Fitting a minibinder to a MerR family regulator

The surface this binder covers is made of several helices and the loops between them, with leucines, alanines and phenylalanines lying among charged and polar side chains. It belongs to a MerR family transcriptional regulator from Aurantimonas, and the sequence used may be a single domain of the protein.

Target: MNLAIGDLSRRTGVKIPTIRYYEEIGLLPAPPRSAGNRRLYGEAHLRRLGFVRHARELGFDIEAIRELLDLAGHPTRPCAKADEIATAHLADIDRKRSEEHTS

The starting design, a helical minibinder of 89 residues: MDELDKFLEEAKKLRGEVAKVKDDPEKKKEVKNKLFEFAKEAKEKGKSRKEVKKFIILVIILMIIFVYNSGDDKEIIKELDKLKEEIKQ

Predicted structure:
């Protein structure tokens, strides 16, 4: 599977500038290059972008998403790390709930 | 061993199954059903509202790893949206 960035954007619902931002900050790995200037995205990029999109929609910040990707790539890693991520996310949810109350 | 430790041990077993889901439709369906059952257990096993929310977030983490390993699944995405609302309350 080789997708242009426009096809990747349409399939995932993630805008092209956001995809480029995720590449820049390392959440999405740099795709293989064709001859010339085209980035070629594969199934792994599609799945990873979907992961990042869903995690962002669920309220996880970028640093939490880095840790989640690391956890996903190391299936034997202790669940204590998942507990740390969950604890931090719960605290973030409580903070946002306070901000929502003032609106 | 408290309820959090017991839940984390179950989560570890299920994460192992999620990590092994590839392009096998039967395995994918089996693991998906286990994720939905685990979400139900998260709500039943917590002794406090805060503990239930943490358990739900752990389920959310497993579900998004499932989507990462096996691709989007409309039922999982719908459940994730529902779980997100539950932890906001």
């Amino acid at each position: 599977m080789n997708l242009a960035i426009g096809d990747l954007s349409r399939r995932t619902g993630v805008k092209i500038p956001t995809i480029r931002y995720y590449e820049e900050i390392g959440l999405l790995p740099a795709p293989p290059r064709s001859a010339g200037n085209r980035r070629l995205y594969g199934e792994a990029h599609l799945r990873r972008l979907g992961f990042v999109r869903h995690a962002r929609e669920l309220g996880f910040d970028i640093e939490a998403i880095r840790e989640l990707l690391d956890l996903a790539g190391h299936p034997t890693r202790p669940c204590a790390k998942a507990d740390e991520i969950a604890t931090a996310h719960l605290a973030d949810i409580d903070r946002k709930r306070s901000e929502e109350h003032t609106s | 061993m408290d309820e959090l430790d017991k839940f984390l041990e179950e989560a570890k077993k299920l994460r192992g199954e999620v990590a092994k889901v590839k392009d096998d439709p039967e395995k994918k369906k089996e693991v998906k059903n286990k994720l939905f059952e685990f979400a139900k257990e998260a709500k039943e096993k917590g002794k406090s509202r805060k503990e239930v929310k943490k358990f739900i977030i752990l389920v959310i983490i497993l579900m998004i790893i499932f989507v990462y390993n096996s691709g989007d699944d409309k039922e999982i995405i719908k459940e994730l949206d529902k779980l997100k609302e539950e932890i906001k309350q």

All the structures and outcomes here are computed predictions, judged at the binding interface, and none has been measured. Each trial mutates the best design so far and is compared with it. Mutated residues always belong to the binder, and the residues they touch belong to the target.

1. Q: What do Ser70→Glu and Lys84→Met do? Ser70, on the binder's third helix, grazes Arg47. Lys84, on the fourth, rests against Leu58 and hydrogen-bonds to the backbone of Glu57.

A: The modelled interaction gets weaker. Glu70 finds no steady partner, and Met84 keeps the Leu58 contact without the hydrogen bond. Methionine has no amino group to donate one, which may explain part of the loss.

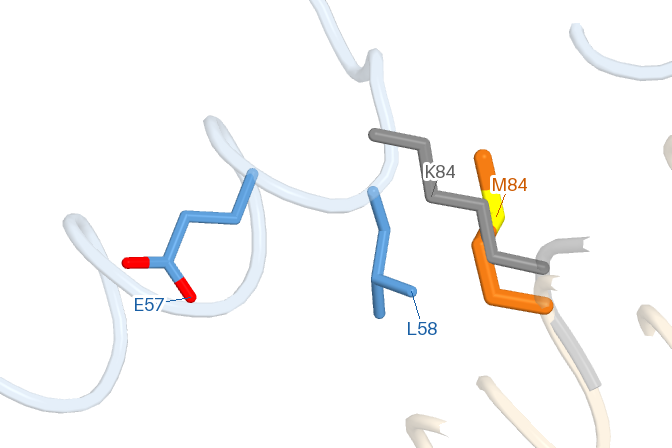
Lys84→Met beside Glu57 and Leu58, with the old side chain in gray, the new one in orange and target residues in blue. These views use one predicted model apiece and draw its polar contacts as dashes; only those that persist from model to model count as bonds in the text.

2. Q: How does the design take Tyr68→Phe with Leu80→Val? Tyr68, late in the third helix, lies against Arg47, Arg48, Phe51 and Ala72. Leu80, on the fourth, touches Leu58.

A: The pair is expected to hurt. Phe68 no longer reaches Arg47, and the shorter Val80 loses Leu58. The binder's Asn69 also gives up its backbone hydrogen bond to Arg47. Both side chains are trimmed, so either could be responsible.

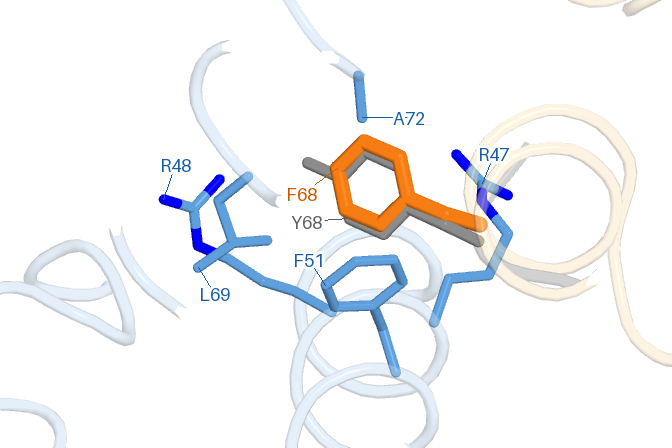
Tyr68→Phe with the target's Arg47, Arg48, Phe51 and Ala72.

3. Q: What happens with Ile61→Lys and Lys88→Pro? Ile61, midway along the third helix, nestles against Leu68, Ile85 and Ala86. Lys88, on the fourth, only brushes Arg97.

A: This design is far less likely to bind, by the model, which cannot place it confidently on the target. Putting a charge among hydrophobic residues is probably costly, and proline may also disturb the helix.

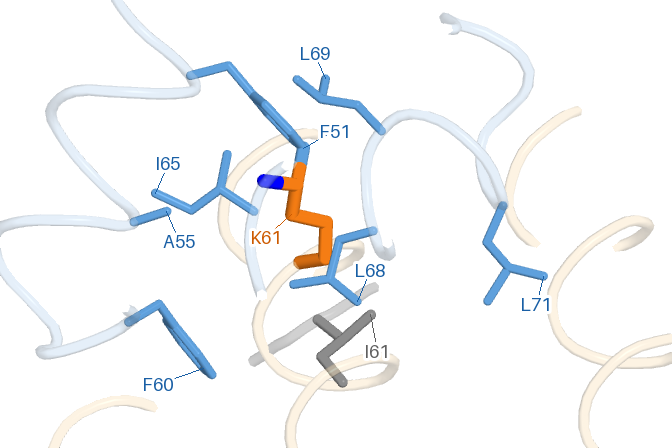
Ile61→Lys with the target's Phe51, Phe60, Leu68 and Leu71.

4. Q: What about Ile64→Leu and Val67→Leu? Both sit on the third helix, where Ile64 touches Phe51 and Val67 just skims His54.

A: The change is predicted to be advantageous, and both mutations are carried forward. Leu64 keeps Phe51 and adds His54, Ala55 and Leu58, while Leu67 settles against His54. Leucine branches farther from the backbone than the residues it replaces, which likely helps it fill this patch.

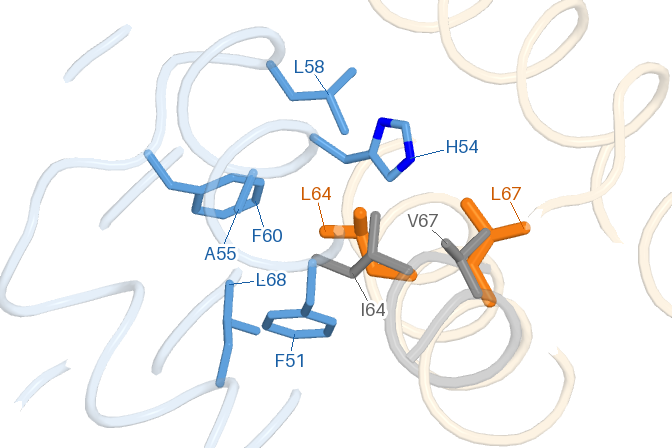
Ile64→Leu and Val67→Leu with the target's Phe51, His54, Ala55 and Leu58.

5. Q: How do Ile57→Glu and Leu64→Ser fare? Ile57, on the third helix, lies against Ala86, His89 and Leu90. Leu64 covers Phe51, His54, Ala55 and Leu58.

A: They are predicted to be severely damaging, and no reliable bound arrangement emerges. A charged group and a small polar one replace hydrophobic side chains, presumably stripping away much of the central packing.

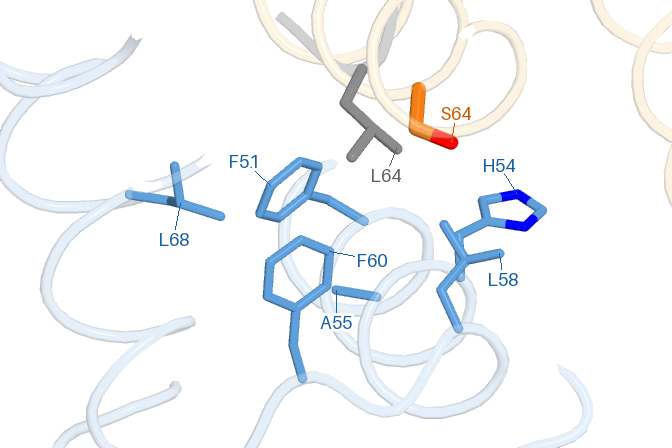
Leu64→Ser with the target's Phe51, His54, Ala55 and Leu58.

6. Q: What follows from Arg15→Met and Ile61→Leu? Arg15, on the first helix, hydrogen-bonds to the backbone of Leu71, His74 and Arg77 and touches Pro75. Ile61 meets Leu68, Ile85 and Ala86.

A: Predicted binding weakens. Met15 retains only Pro75 and cannot donate arginine's hydrogen bonds. Leu61 keeps Leu68 but trades Ile85 and Ala86 for Phe60 and Ala82. The missing bonds and the shifted packing are both plausible causes.

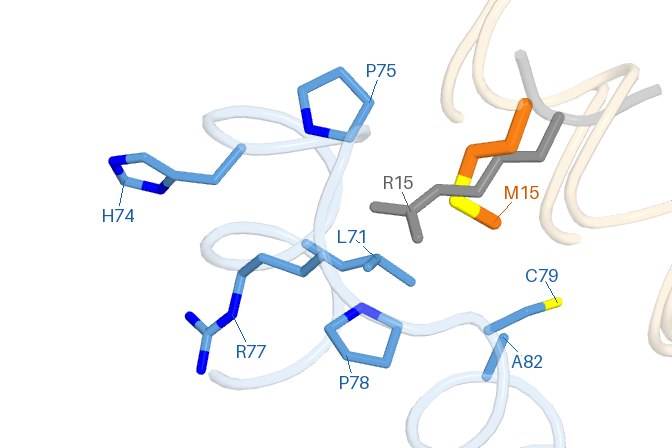
Arg15→Met with the target's Leu71, His74, Pro75 and Arg77.

7. Q: What comes of Ile61→Thr with Lys84→Trp? Ile61 fits against Leu68, Ile85 and Ala86, while Lys84 touches Leu58 and hydrogen-bonds to the Glu57 backbone.

A: The modelled interaction gets much weaker. Thr61 holds only Leu68. Trp84 touches Leu58 and Ile93 but forms no bond to Glu57, and the binder's Leu80 slips off Leu58. Threonine is probably too small and polar for its site, though tryptophan's bulk may share the blame.

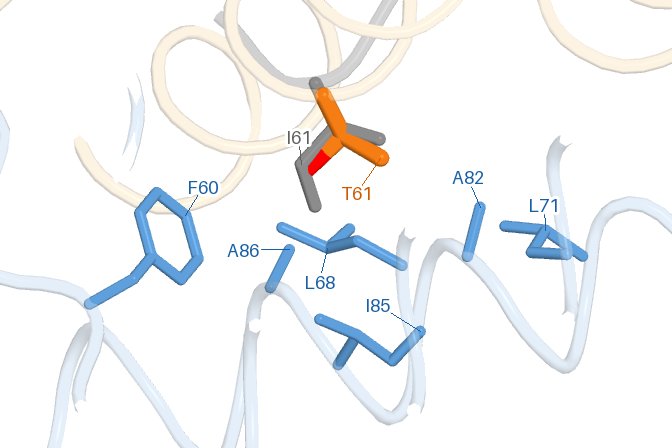
Ile61→Thr with the target's Leu68, Ile85 and Ala86.

8. Q: What does Gln89→Lys do? This is the binder's last residue, and its backbone hydrogen-bonds to Arg97.

A: It is predicted to be tolerated, with no real change, and is not kept. Lys89 makes the same bond. Since that bond uses the main chain, the side chain likely matters little.

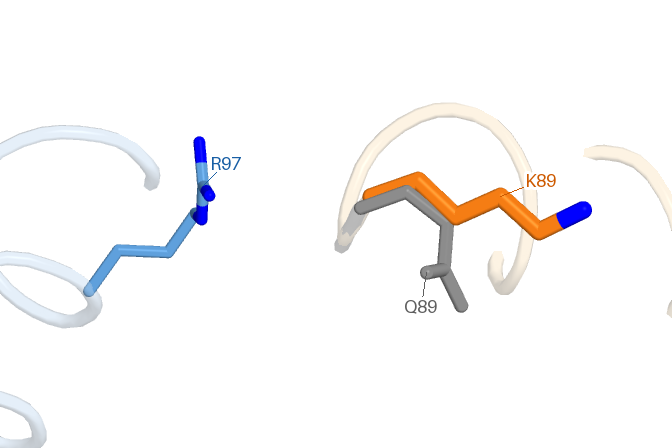
Gln89→Lys beside the target's Arg97.

9. Q: How does the binder respond to Lys50→Arg and Leu64→Tyr? Lys50, early in the third helix, leans on Leu90. Leu64 sits against Phe51, His54, Ala55 and Leu58.

A: Together they are expected to hurt badly. Both keep their old partners, Arg50 adds a salt bridge to Asp94, and Tyr64 hydrogen-bonds to the His54 backbone. However, the binder's Leu67 and Asp72 lose His54, and its Leu80 loses Leu58. The large ring may be crowding its neighbours off the target.

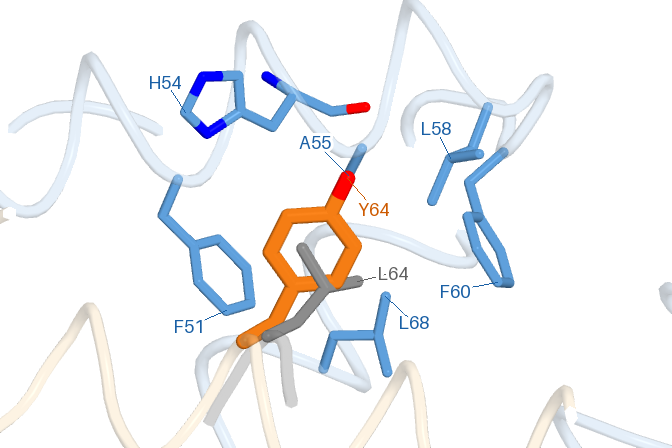
Leu64→Tyr with the target's Phe51, His54, Ala55 and Leu58.

10. Q: What about Arg15→Ile and Lys84→Arg? Arg15 hydrogen-bonds to the backbone of Leu71, His74 and Arg77. Lys84 does the same at Glu57 and touches Leu58.

A: By the model, this variant is less likely to bind. Arg84 preserves the hydrogen bond and the Leu58 contact, whereas Ile15 touches only Cys79. As with methionine, losing Arg15's bonds to the target backbone looks the likelier cost.

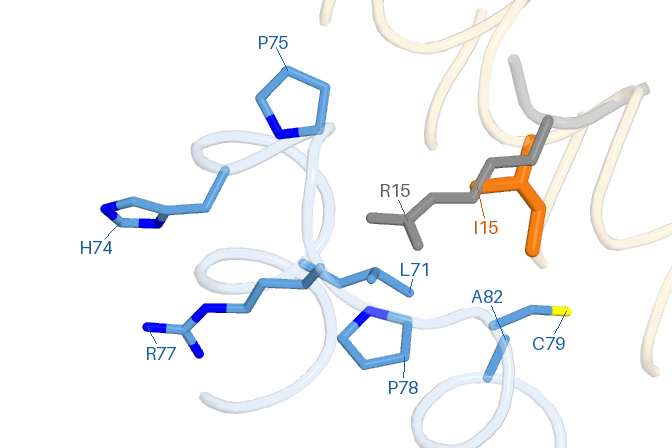
Arg15→Ile with the target's Leu71, His74, Arg77 and Cys79.

11. Q: What happens with Tyr68→Ser alone? Tyr68 spans Arg47, Arg48, Phe51 and Ala72, with a backbone hydrogen bond to Arg47.

A: The mutation is predicted to be damaging. Ser68 reaches only Phe51, and the binder's Asp72 loses its hydrogen bond to His54. Serine is apparently too small to cover the surface that tyrosine does.

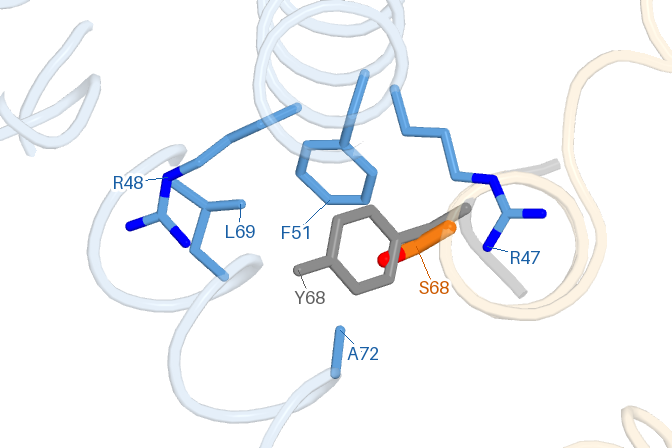
Tyr68→Ser with the target's Arg47, Arg48, Phe51 and Ala72.

12. Q: How do Leu64→Met and Gly71→Gln fare? Leu64 touches Phe51, His54, Ala55 and Leu58. Gly71, in the loop after the third helix, scarcely meets Arg47.

A: The modelled interaction weakens. Gln71 now rests on Arg47, but Met64 and the binder's Asp72 both lose His54. Methionine may fit less snugly than leucine, or the loop may need glycine's flexibility.

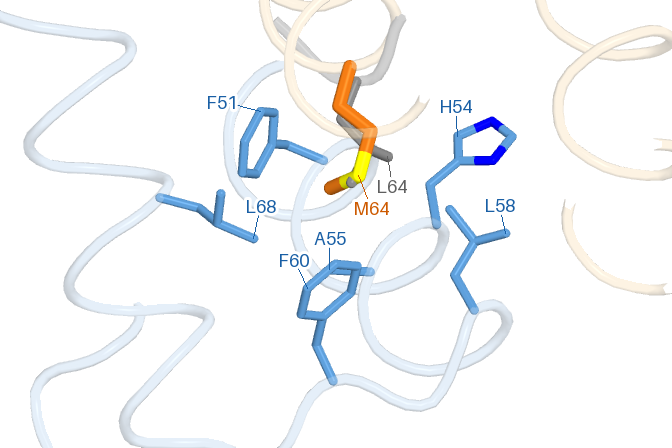
Leu64→Met with the target's Phe51, His54, Ala55 and Leu58.

13. Q: What does Ile65→Leu do? Ile65, on the third helix, sits against Leu71 and Ala72.

A: Predicted binding stays about the same, so isoleucine remains. Leu65 keeps both partners and adds Phe51, while the binder's Arg15 loses its bond to the Arg77 backbone. Either hydrophobic shape seems to serve here.

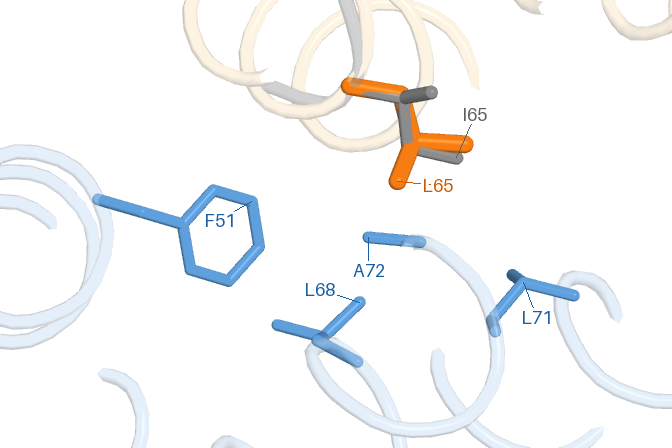
Ile65→Leu with the target's Phe51, Leu71 and Ala72.

14. Q: What follows from Tyr68→Asp and Asp72→Ser? Tyr68 covers Arg47, Arg48, Phe51 and Ala72, and Asp72, in the adjoining loop, hydrogen-bonds to His54.

A: The design becomes far less likely to bind, and the model gives no trustworthy placement. Despite the nearby arginines, aspartate is probably a poor substitute for a ring lying against Phe51. Removing Asp72 may add to the damage.

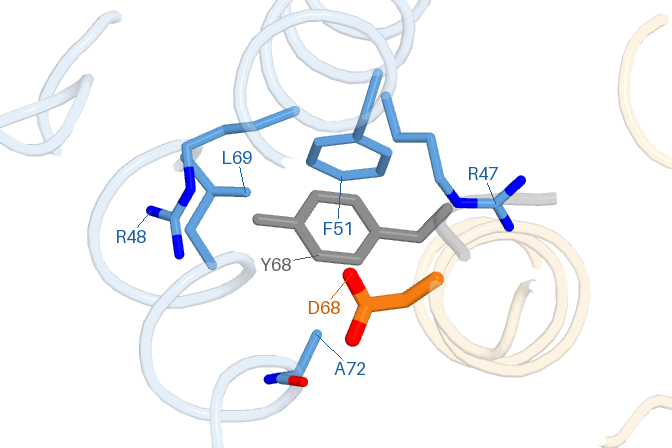
Tyr68→Asp with the target's Arg47, Arg48, Phe51 and Ala72.

15. Q: What comes of Leu4→Lys with Ala19→Tyr? Both are on the first helix, where Leu4 has no lasting target contact and Ala19 touches Pro75.

A: The modelled interaction gets stronger, and both mutations are kept. Tyr19 lies against Ala72 and Pro75 and hydrogen-bonds to the Leu71 backbone, while Lys4 still has no steady partner. Tyrosine's reach is the likelier source of the gain, though the mutations are not tested separately.

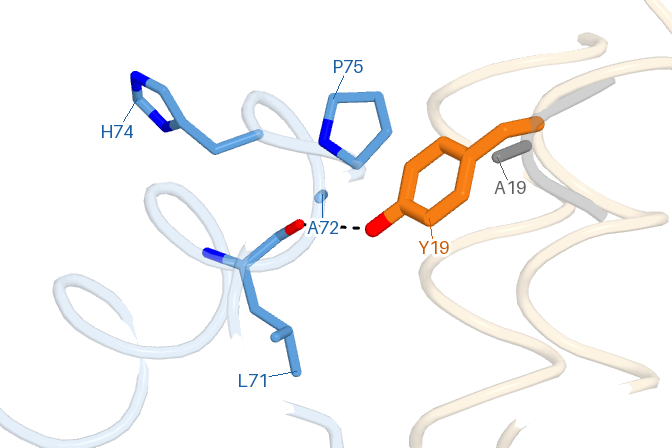
Ala19→Tyr with the target's Leu71, Ala72, His74 and Pro75.

16. Q: How does the design take Ile61→Met and Ser70→Arg? Ile61 now meets Leu68, Ala82, Ile85 and Ala86. Ser70 has no steady partner.

A: The pair is expected to hurt. Met61 touches the same residues, and Arg70 makes no lasting contact. The binder's Arg49 ends up near the like-charged Arg97 of the target, but the contacts offer no clear explanation.

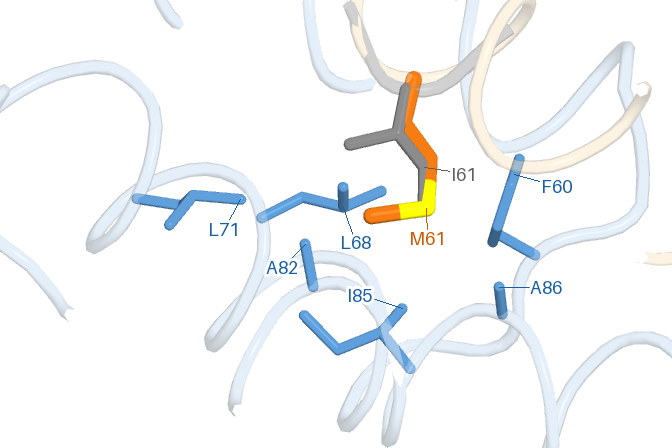
Ile61→Met with the target's Leu68, Ala82, Ile85 and Ala86.

17. Q: What does Ala11→Arg do? Ala11, on the first helix, only grazes Cys79.

A: It is predicted to be advantageous and joins the best design so far. Arg11 lies along Cys79 and forms a salt bridge with Asp83, which the binder's Lys54 gives up. A long, positive side chain seems to suit the spot by supplying packing and charge pairing at once.

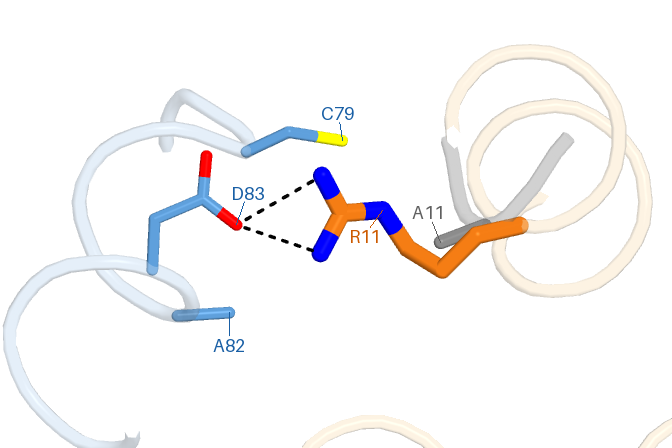
Ala11→Arg with the target's Cys79, Ala82 and Asp83.

18. Q: What about Tyr19→Asp and Lys54→Phe? Tyr19 touches Ala72, His74 and Pro75 and hydrogen-bonds to the Leu71 backbone. Lys54, on the third helix, hydrogen-bonds to Thr87.

A: The combination is predicted to be tolerated, with no clear gain, and is not kept. Asp19 retains only Pro75, but Phe54 lies against Asp83 and Ala86, and the binder's Arg15 picks up the bond to Leu71. Gains and losses may cancel.

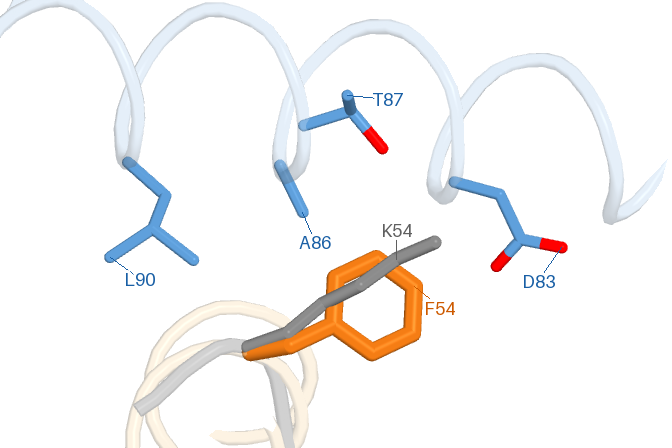
Lys54→Phe with the target's Asp83, Ala86, Thr87 and Leu90.

19. Q: What happens with Arg11→Ile and Tyr19→Ala? Arg11 touches Cys79 and pairs with Asp83. Tyr19 covers Ala72, His74 and Pro75 and bonds to the Leu71 backbone.

A: Predicted binding weakens sharply. Ile11 hardly reaches Cys79, and Ala19 keeps only Pro75. The binder's Lys54 recovers its salt bridge to Asp83, but that apparently cannot make up for the first helix's lost contacts.

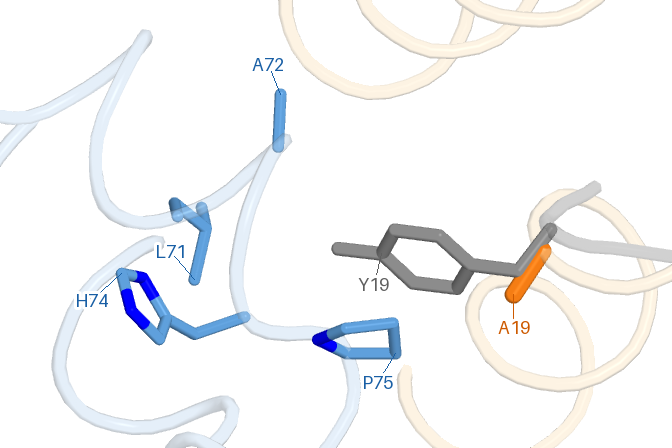
Tyr19→Ala with the target's Leu71, Ala72, His74 and Pro75.

The best design overall comes from trial 17. It carries Leu4→Lys, Ala11→Arg, Ala19→Tyr, Ile64→Leu and Val67→Leu, has a confidently modelled interface, and is predicted to bind far better than the start.

Final design: MDEKDKFLEERKKLRGEVYKVKDDPEKKKEVKNKLFEFAKEAKEKGKSRKEVKKFIILVIILMLIFLYNSGDDKEIIKELDKLKEEIKQ

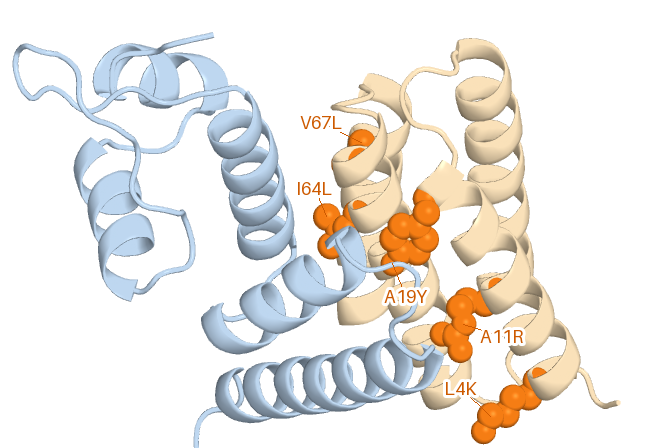
The whole final complex, with the target in pale blue, the binder in pale orange and the side chains that differ from the start as orange spheres.

So what does this target want? The predictions favor a hydrophobic stripe along the binder's third helix. Ile57 meets the target's Ala86, His89 and Leu90, Ile61 its Leu68 and Ile85, and Leu64 and Leu67 the patch around its Phe51 and His54. Binder position 65 accepts isoleucine or leucine, while 68 does best with tyrosine.

Around that stripe, the predictions favor long side chains that can make polar contacts. The binder's Arg11 pairs with the target's Asp83, and its Arg15, Tyr19 and Lys84 hydrogen-bond to the target's backbone, although Tyr19 can be replaced when Phe54 comes with it. The binder's Asp72 bond to His54 also disappears in several weaker-ranked designs.

The predictions argue against charged or small polar residues in the stripe, a bulky ring at binder position 64, and hydrophobic replacements for Arg15. Most of that evidence comes from paired mutations, so blame for any one residue is an inference. Even a new salt bridge or hydrogen bond is no promise of better predicted binding when the surrounding packing is lost.